The target is a STAS domain-containing protein from Cellulomonas: MTTTLLDHRAAGCPPAEPLDAGDWLTATLRPTGALGREDAVRLADVLGPLSASASLVIVDLGAARIASRRVAAVLDDAGARLEHRGGGLICVNVDPDDRTHLTDAGGHAVVVDAPPSAGPDDLDDQD

The starting minibinder: PSSEEKMKERLRRVADDLKRALKGWKVKIIDEIQPRKLPYFLAWYINLLAHDKGKRIPISLTISN

Here is the predicted structure of the unmutated complex.
């Protein structure tokens, strides 16, 4: 469905729509192993198109380690590009030692751990 | 044109952009999946494997409403 902007402007402009637009595109990457300088080049090649086209990029580092600061820099650059477009890049399952690599690179590759228990008494009765 | 078809088309365009940008890579679309395990909402998936010199990066693209 295509909305006619002229009609909205004539009647009063509503707030700009956020990134909702039922077109949320998420990309998930799962690199493996100790990610060195060659892997930084590979990740940059993959993240280039994704940072231009996705809404959210998730990098699952559960089977990987950051073995080069260049990898952290590549992830940070992609995160910054996504943030410029209103999206983001998150890293999940990040080894605690690797977390500092990501924050030192600029913090645009956001490390997401499970939040501290918001409800430690929450048992399995949500549904 | 339905929002379902728009979602599928955008997902395919992103996958094609990936293949084009990764021209020196072997990029293979493994699956294009309609939701069959998702409860009652629309989502589409394309799973790719980007492969370069023995290194593999699995990529899952998901678009949802």
């Amino acid at each position: 469905m295509t909305t006619t902007l002229l009609d909205h402007r004539a009647a009063g402009c509503p707030p700009a729509e956020p990134l909702d637009a039922g077109d949320w595109l998420t990309a998930t990457l799962r690199p493996t192993g100790a990610l060195g300088r060659e892997d930084a080049v590979r990740l940059a090649d993959v993240l280039g198109p994704l940072s231009a086209s996705a809404s959210l990029v998730i990098v699952d580092l559960g089977a990987a380690r950051i073995a080069s600061r260049r990898v952290a820099a590549v992830l940070d650059d992609a995160g910054a590009r996504l943030e410029h477009r209103g999206g983001g890049l998150i890293c999940v399952n990040v080894d605690p030692d690797d977390r500092t690599h990501l924050t030192d690179a600029g913090g645009h590759a956001v490390v997401v751990d499970a939040p501290p228990s918001a409800g430690p008494d929450d048992l399995d009765d949500q549904d | 044109p339905s929002s379902e078809e728009k979602m599928k088309e955008r997902l395919r365009r992103v996958a094609d952009d990936l293949k084009r940008a990764l021209k020196g890579w072997k990029v293979k679309i493994i699956d294009e999946i309609q939701p069959r395990k998702l409860p009652y909402f629309l989502a589409w998936y394309i799973n790719l494997l980007a492969h370069d010199k023995g290194k593999r990066i699995p990529i899952s693209l998901t678009i949802s409403n």

Every structure and binding outcome here is predicted; none has been measured.

## Variant 1: positions 11, 17, 25 and 55

With glycine in place of the binder's Leu11 and glutamate in place of Asp17, Trp25 and Lys55, predicted binding comes out far weaker than for the starting design, which remains the incumbent. Originally, Leu11 rests on target Leu25, Trp25 and Lys55 lie against target Arg42, and Lys55 forms a salt bridge with target Asp39. The variant has no reliable pose. Lost packing and a negative charge facing that aspartate are plausible causes, neither isolated.

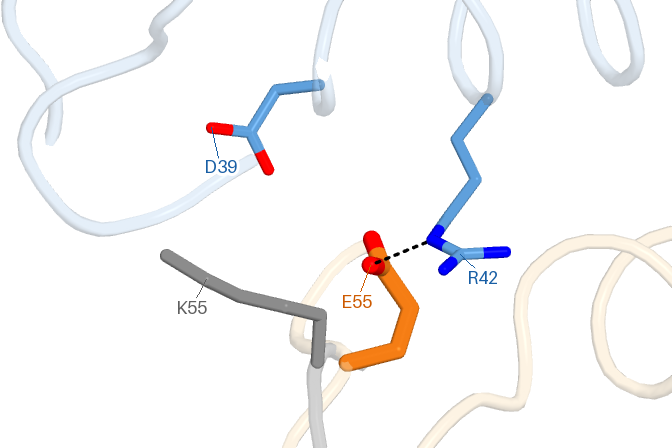
Glutamate (orange) in place of binder Lys55 (gray), with target Asp39 and Arg42 (blue). Dashes in these pictures mark polar contacts in a single prediction; a bond that most other predictions lack is treated as absent in the text.

## Variant 2: position 64

For the variant with threonine in place of Ser64, predicted affinity declines sharply. Ser64, on the binder's third strand, shares a backbone hydrogen bond with target Trp24. Threonine could do likewise, so the contacts do not explain why the variant finds no convincing pose.

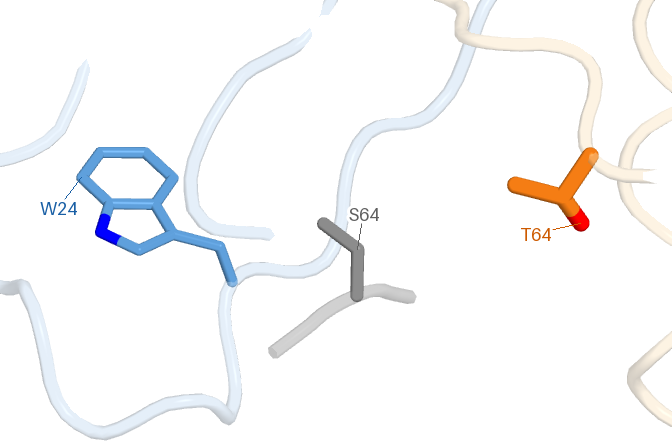
Threonine in place of Ser64, overlaid on the incumbent's pose beside target Trp24.

## Variant 3: positions 60 and 61

Introduced into the binder, glycine in place of Ser60 and threonine in place of Leu61 severely compromise modelled affinity. In the incumbent, Ser60 pairs with the backbone of target Thr28, and Leu61 covers target Ala27. The variant cannot be placed reliably; glycine may loosen the strand, and threonine offers less hydrophobic surface.

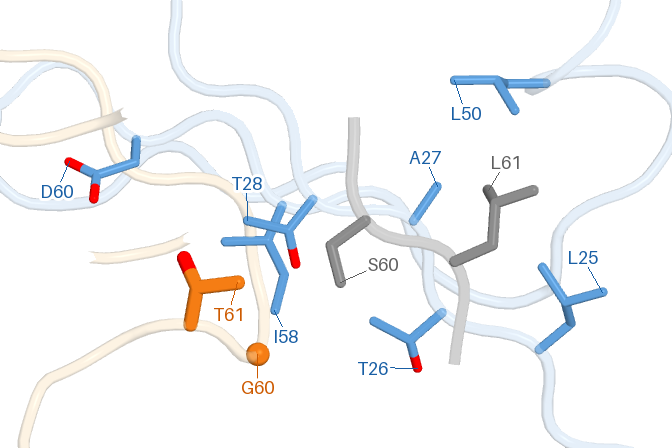
Glycine and threonine in place of Ser60 and Leu61, overlaid on the incumbent's pose near target Ala27 and Thr28.

## Variant 4: positions 6, 42, 62 and 64

Under arginine in place of Lys6, isoleucine in place of Leu42 and Ser64, and valine in place of Thr62, computed affinity goes down steeply. Binder Lys6 and Leu42 have no lasting target contact, while Thr62 and Ser64 pair with the backbone of target Thr26 and Trp24. No dependable pose emerges, and no single substitution can be blamed.

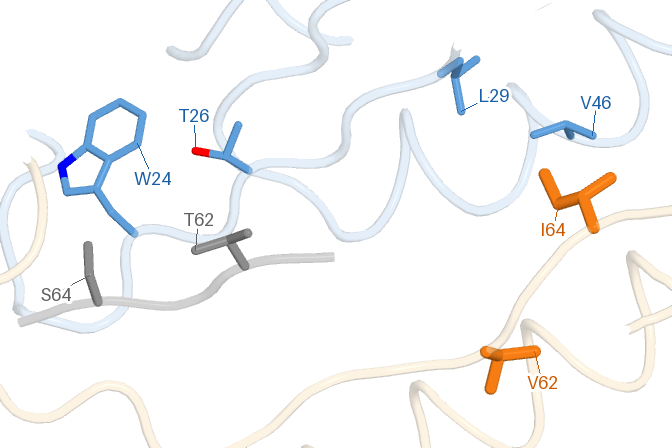
Valine and isoleucine in place of Thr62 and Ser64, overlaid on the incumbent's pose near target Trp24 and Thr26.

## Variant 5: positions 3, 58, 60 and 64

With isoleucine in place of Ser3, leucine in place of Pro58, glutamate in place of Ser60 and threonine in place of Ser64, predicted binding comes out stronger than for the incumbent. All four carry forward.

The three strand positions keep their backbone bonds, while Leu58 adds packing against target Arg30 and Glu60 forms a salt bridge with it. Arginine suits both, having an aliphatic stem and a charged tip. Binder Lys55 and Arg56 gain bonds to the backbone of target Ala34 and Thr32, although some packing on target Arg42 and Asp45 goes. Ile3 has no steady partner. Thr64, harmful alone, is accommodated here, so its effect may depend on context.

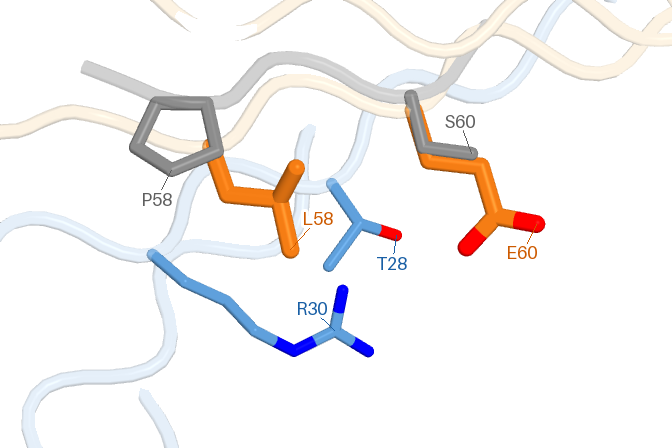
Leucine and glutamate in place of Pro58 and Ser60, with target Thr28 and Arg30.

## Variant 6: positions 55 and 58

For the variant with arginine in place of Lys55 and proline in place of Leu58, predicted affinity declines greatly, leaving no credible pose. Lys55 engages both the backbone of target Ala34 and the charge of target Asp39. Arginine's broader tip may fit there poorly, or proline may forfeit the packing on target Arg30.

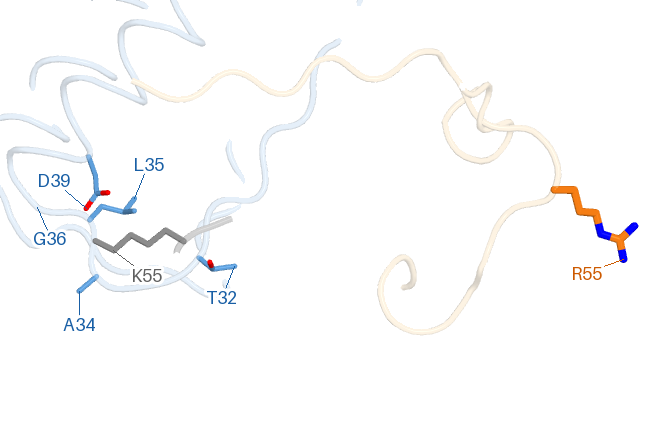
Arginine in place of Lys55, overlaid on the incumbent's pose near target Ala34 and Asp39.

## Variant 7: positions 10 and 63

Introduced together, lysine in place of Arg10 and arginine in place of Ile63 badly compromise expected affinity. Arg10, on the binder's helix, bonds to the backbone of target Ser53 and leans on target Leu25; Ile63 touches target Asp23 and Leu25. The variant's placement is uncertain, but shorter reach at 10 or a charge beside the target's leucine could be responsible.

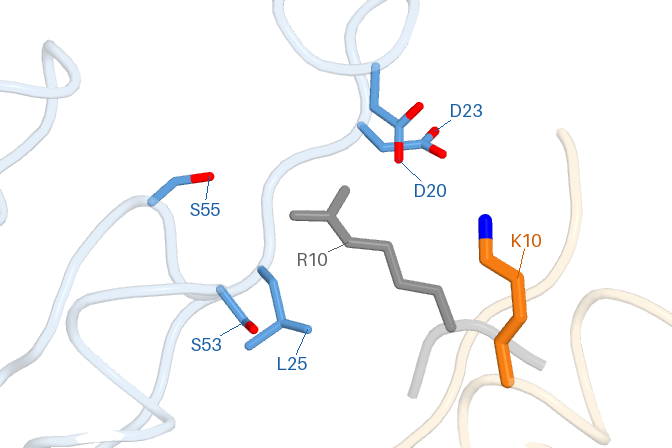
Lysine in place of Arg10, overlaid on the incumbent's pose near target Leu25 and Ser53.

## Variant 8: positions 10 and 60

Under lysine in place of Arg10 and valine in place of Glu60, modelled affinity goes down sharply, again without a trustworthy pose. Valine cannot keep the salt bridge to target Arg30. Lysine at 10 also recurs from the previous variant, which casts suspicion on it without isolating it.

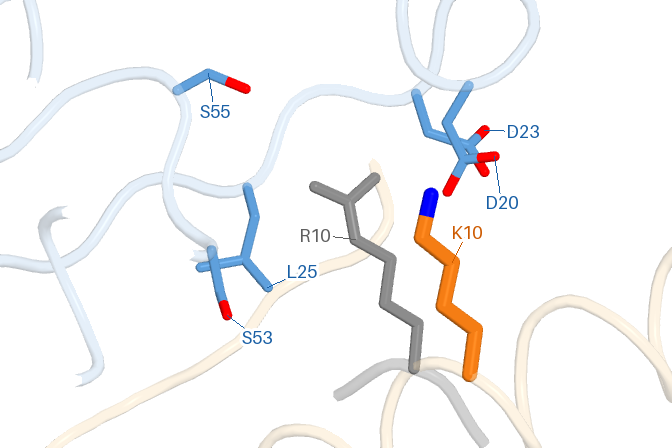
Lysine in place of Arg10, overlaid on the incumbent's pose near target Asp23, Leu25 and Ser53.

## Variant 9: position 62

With isoleucine in place of Thr62, predicted binding comes out stronger, and this becomes the incumbent. Both residues make the same backbone bond with target Thr26, so the contacts offer no explanation. Isoleucine may help stabilize the strand.

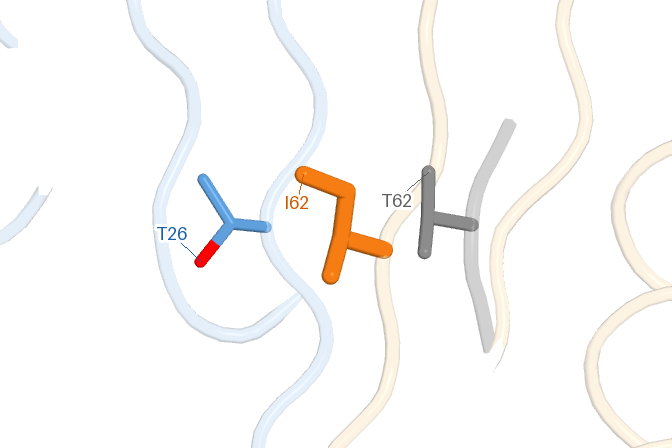
Isoleucine in place of Thr62, with target Thr26.

## Variant 10: position 6

For the variant with arginine in place of Lys6, computed affinity improves, and the substitution is kept. This helix position trades packing against target Leu19 for a salt bridge with target Asp23. Arginine's reach and forked tip probably suit that carboxylate. Its presence in variant 4 shows how a useful substitution can go unnoticed in a losing group.

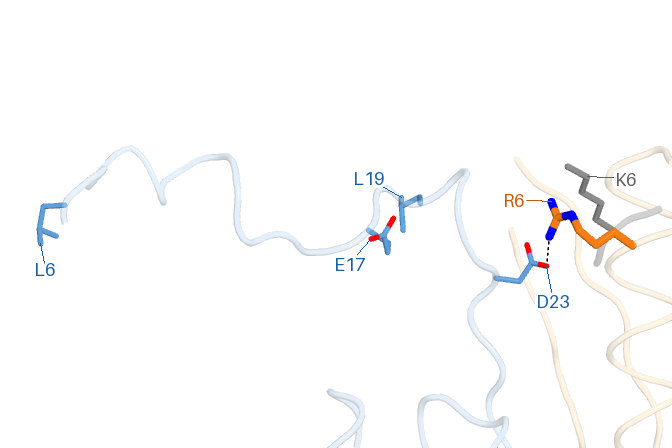
Arginine in place of Lys6, with target Leu19 and Asp23.

## Variant 11: positions 57, 58, 59 and 61

Introduced into the third strand, valine in place of Ile57, tryptophan in place of Leu58, leucine in place of Ile59 and glutamine in place of Leu61 heavily compromise predicted affinity. The original side chains meet target Pro31, Arg30, Leu29 and Ala27, respectively. No clear pose remains, perhaps because so many changes of shape and polarity spoil the strand's fit.

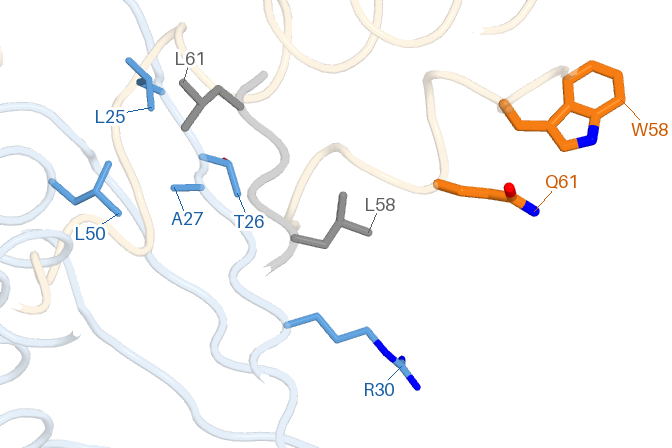
Tryptophan and glutamine in place of Leu58 and Leu61, overlaid on the incumbent's pose near target Ala27 and Arg30.

## Variant 12: position 55

Under phenylalanine in place of Lys55, expected affinity goes down steeply, and the binder has no settled placement. The incumbent's lysine forms salt bridges with target Glu38 and Asp39 and bonds to the backbone of target Ala34. An uncharged ring can do neither, which probably explains the loss.

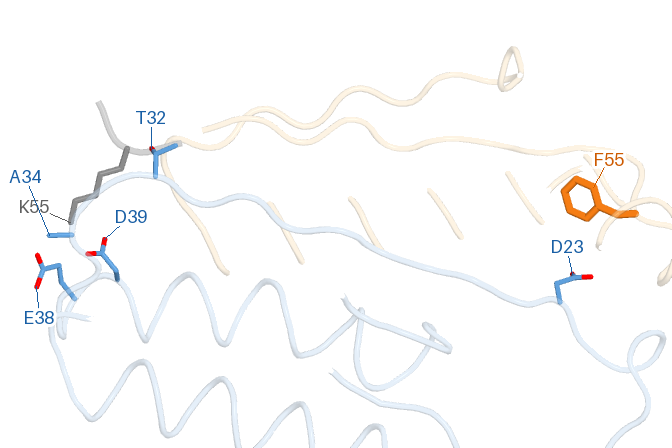
Phenylalanine in place of Lys55, overlaid on the incumbent's pose near target Ala34, Glu38 and Asp39.

## Variant 13: positions 16 and 45

With alanine in place of Asp16 and serine in place of Tyr45, modelled binding comes out stronger, and both carry forward. Neither position, on the helix and second strand respectively, holds a target contact before or after, and binder Ile63 loses its packing on target Leu25. The contacts leave the gain unexplained, though alanine may steady the helix.

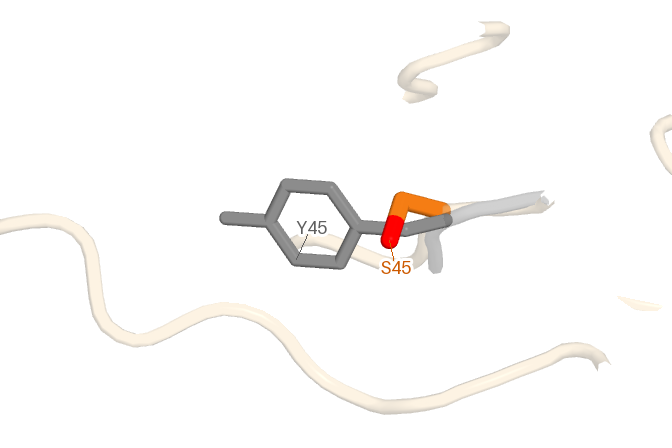
Serine in place of Tyr45, with no target residue near enough to draw.

## Variant 14: positions 34 and 60

For the variant with arginine in place of Gln34 and serine in place of Glu60, predicted affinity declines greatly. Loop position 34 remains without a target partner, and Ser60 keeps the backbone bond to target Thr28. Binder Leu58 loses its packing on target Arg30, while Arg10 and Ile63 regain theirs on target Leu25. Glu60 no longer holds a steady salt bridge in the incumbent, so the drop is hard to explain; its charge may still favor the target's nearby arginine.

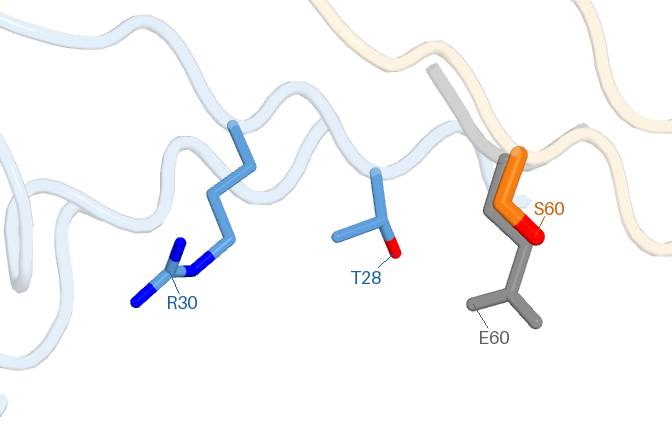
Serine in place of Glu60, with target Thr28 and Arg30.

## Variant 15: position 19

Introduced into the helix, arginine in place of Lys19 leaves computed affinity roughly conserved, and the incumbent stays. The charge is unchanged, and neither side chain consistently reaches the target.

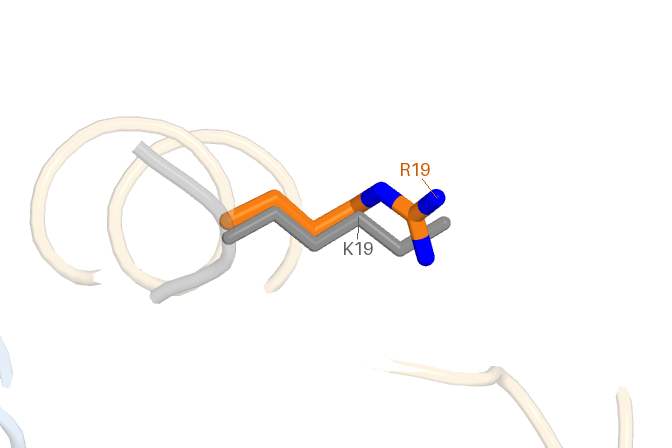
Arginine in place of Lys19, with no target residue near enough to draw.

## Variant 16: positions 22 and 32

Under tyrosine in place of Leu22 and proline in place of Glu32, predicted affinity goes up, and both loop substitutions are kept. Tyr22 covers target Asp45 and Val46 as leucine does; position 32 has no steady contact either way. Binder Asp17 and Lys55 gain packing on target Pro49 and Asp39, while Val14 and Leu58 lose theirs on target Leu25 and Arg30. Either a broader side chain or a stiffer loop could help.

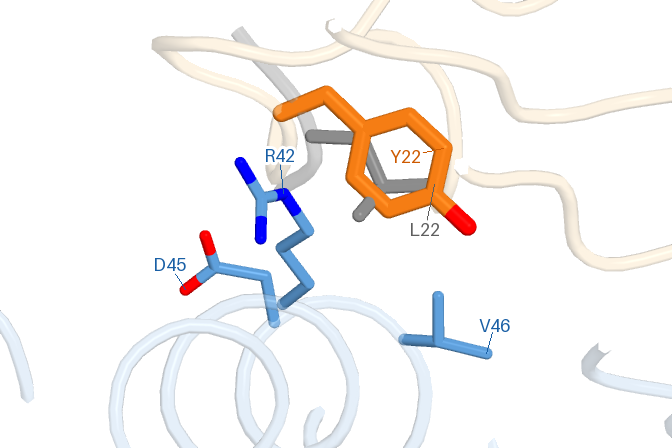
Tyrosine in place of Leu22, with the previous binder overlaid on the new pose near target Arg42, Asp45 and Val46.

## Variant 17: positions 22 and 53

With leucine in place of Tyr22 and glycine in place of Lys53, predicted binding comes out about equal to the incumbent's, so neither is adopted. Leu22 retains target Val46 but not Asp45, and loop position 53 loses a glancing contact with target Arg42. Packing elsewhere shifts both ways. Tyrosine thus seems dispensable, unless the glycine offsets its loss.

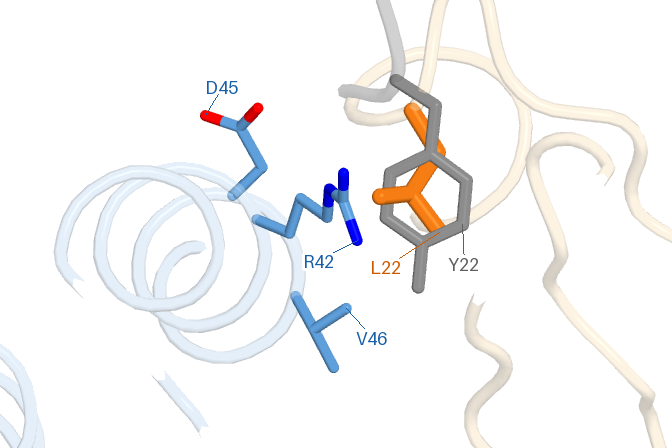
Leucine in place of Tyr22, with target Arg42, Asp45 and Val46.

## What the target wants

Variant 16 is the best design, predicted to bind far more strongly than the start and with a confidently modelled interface: PSIEERMKERLRRVAADLKRAYKGWKVKIIDPIQPRKLPYFLAWSINLLAHDKGKRILIELIITN

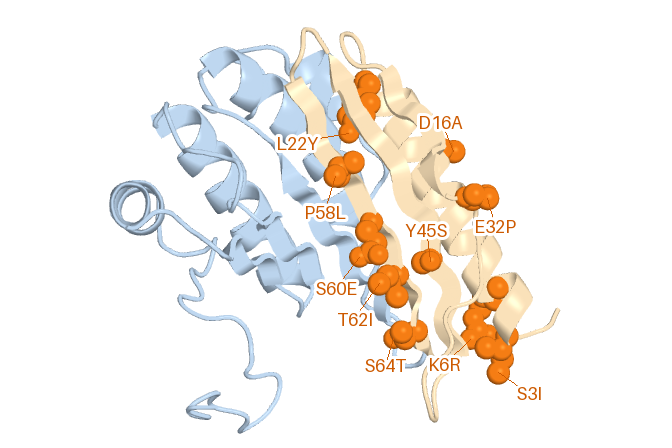
The final complex, with the target pale blue, the binder pale orange and side chains that differ from the start as orange spheres.

The predictions favor a binder strand, residues 56 to 64, paired along the target's backbone from Thr32 to Trp24. It does best with aliphatic side chains at 57, 59, 61 and 63, isoleucine at 62, and leucine at 58 and glutamate at 60 near target Arg30. Alongside it, binder Leu18, Ala21 and a tyrosine or leucine at 22 cover the hydrophobic patch of target Val46, Pro49 and Leu50.

The favored polar anchors are binder Arg6 for target Asp23, Arg10 for the backbone of target Ser53, Asp52 (joined by Trp25) for target Arg42, and Lys55 for target Ala34 and Asp39. Among the gains, only Arg6 and Ile62 are demonstrated singly.

The predictions argue against replacing Lys55, since every variant that does so fares far worse. On the weaker evidence of grouped substitutions, they also discourage shortening Arg10, giving up Glu60, or putting polar side chains at 61 and 63.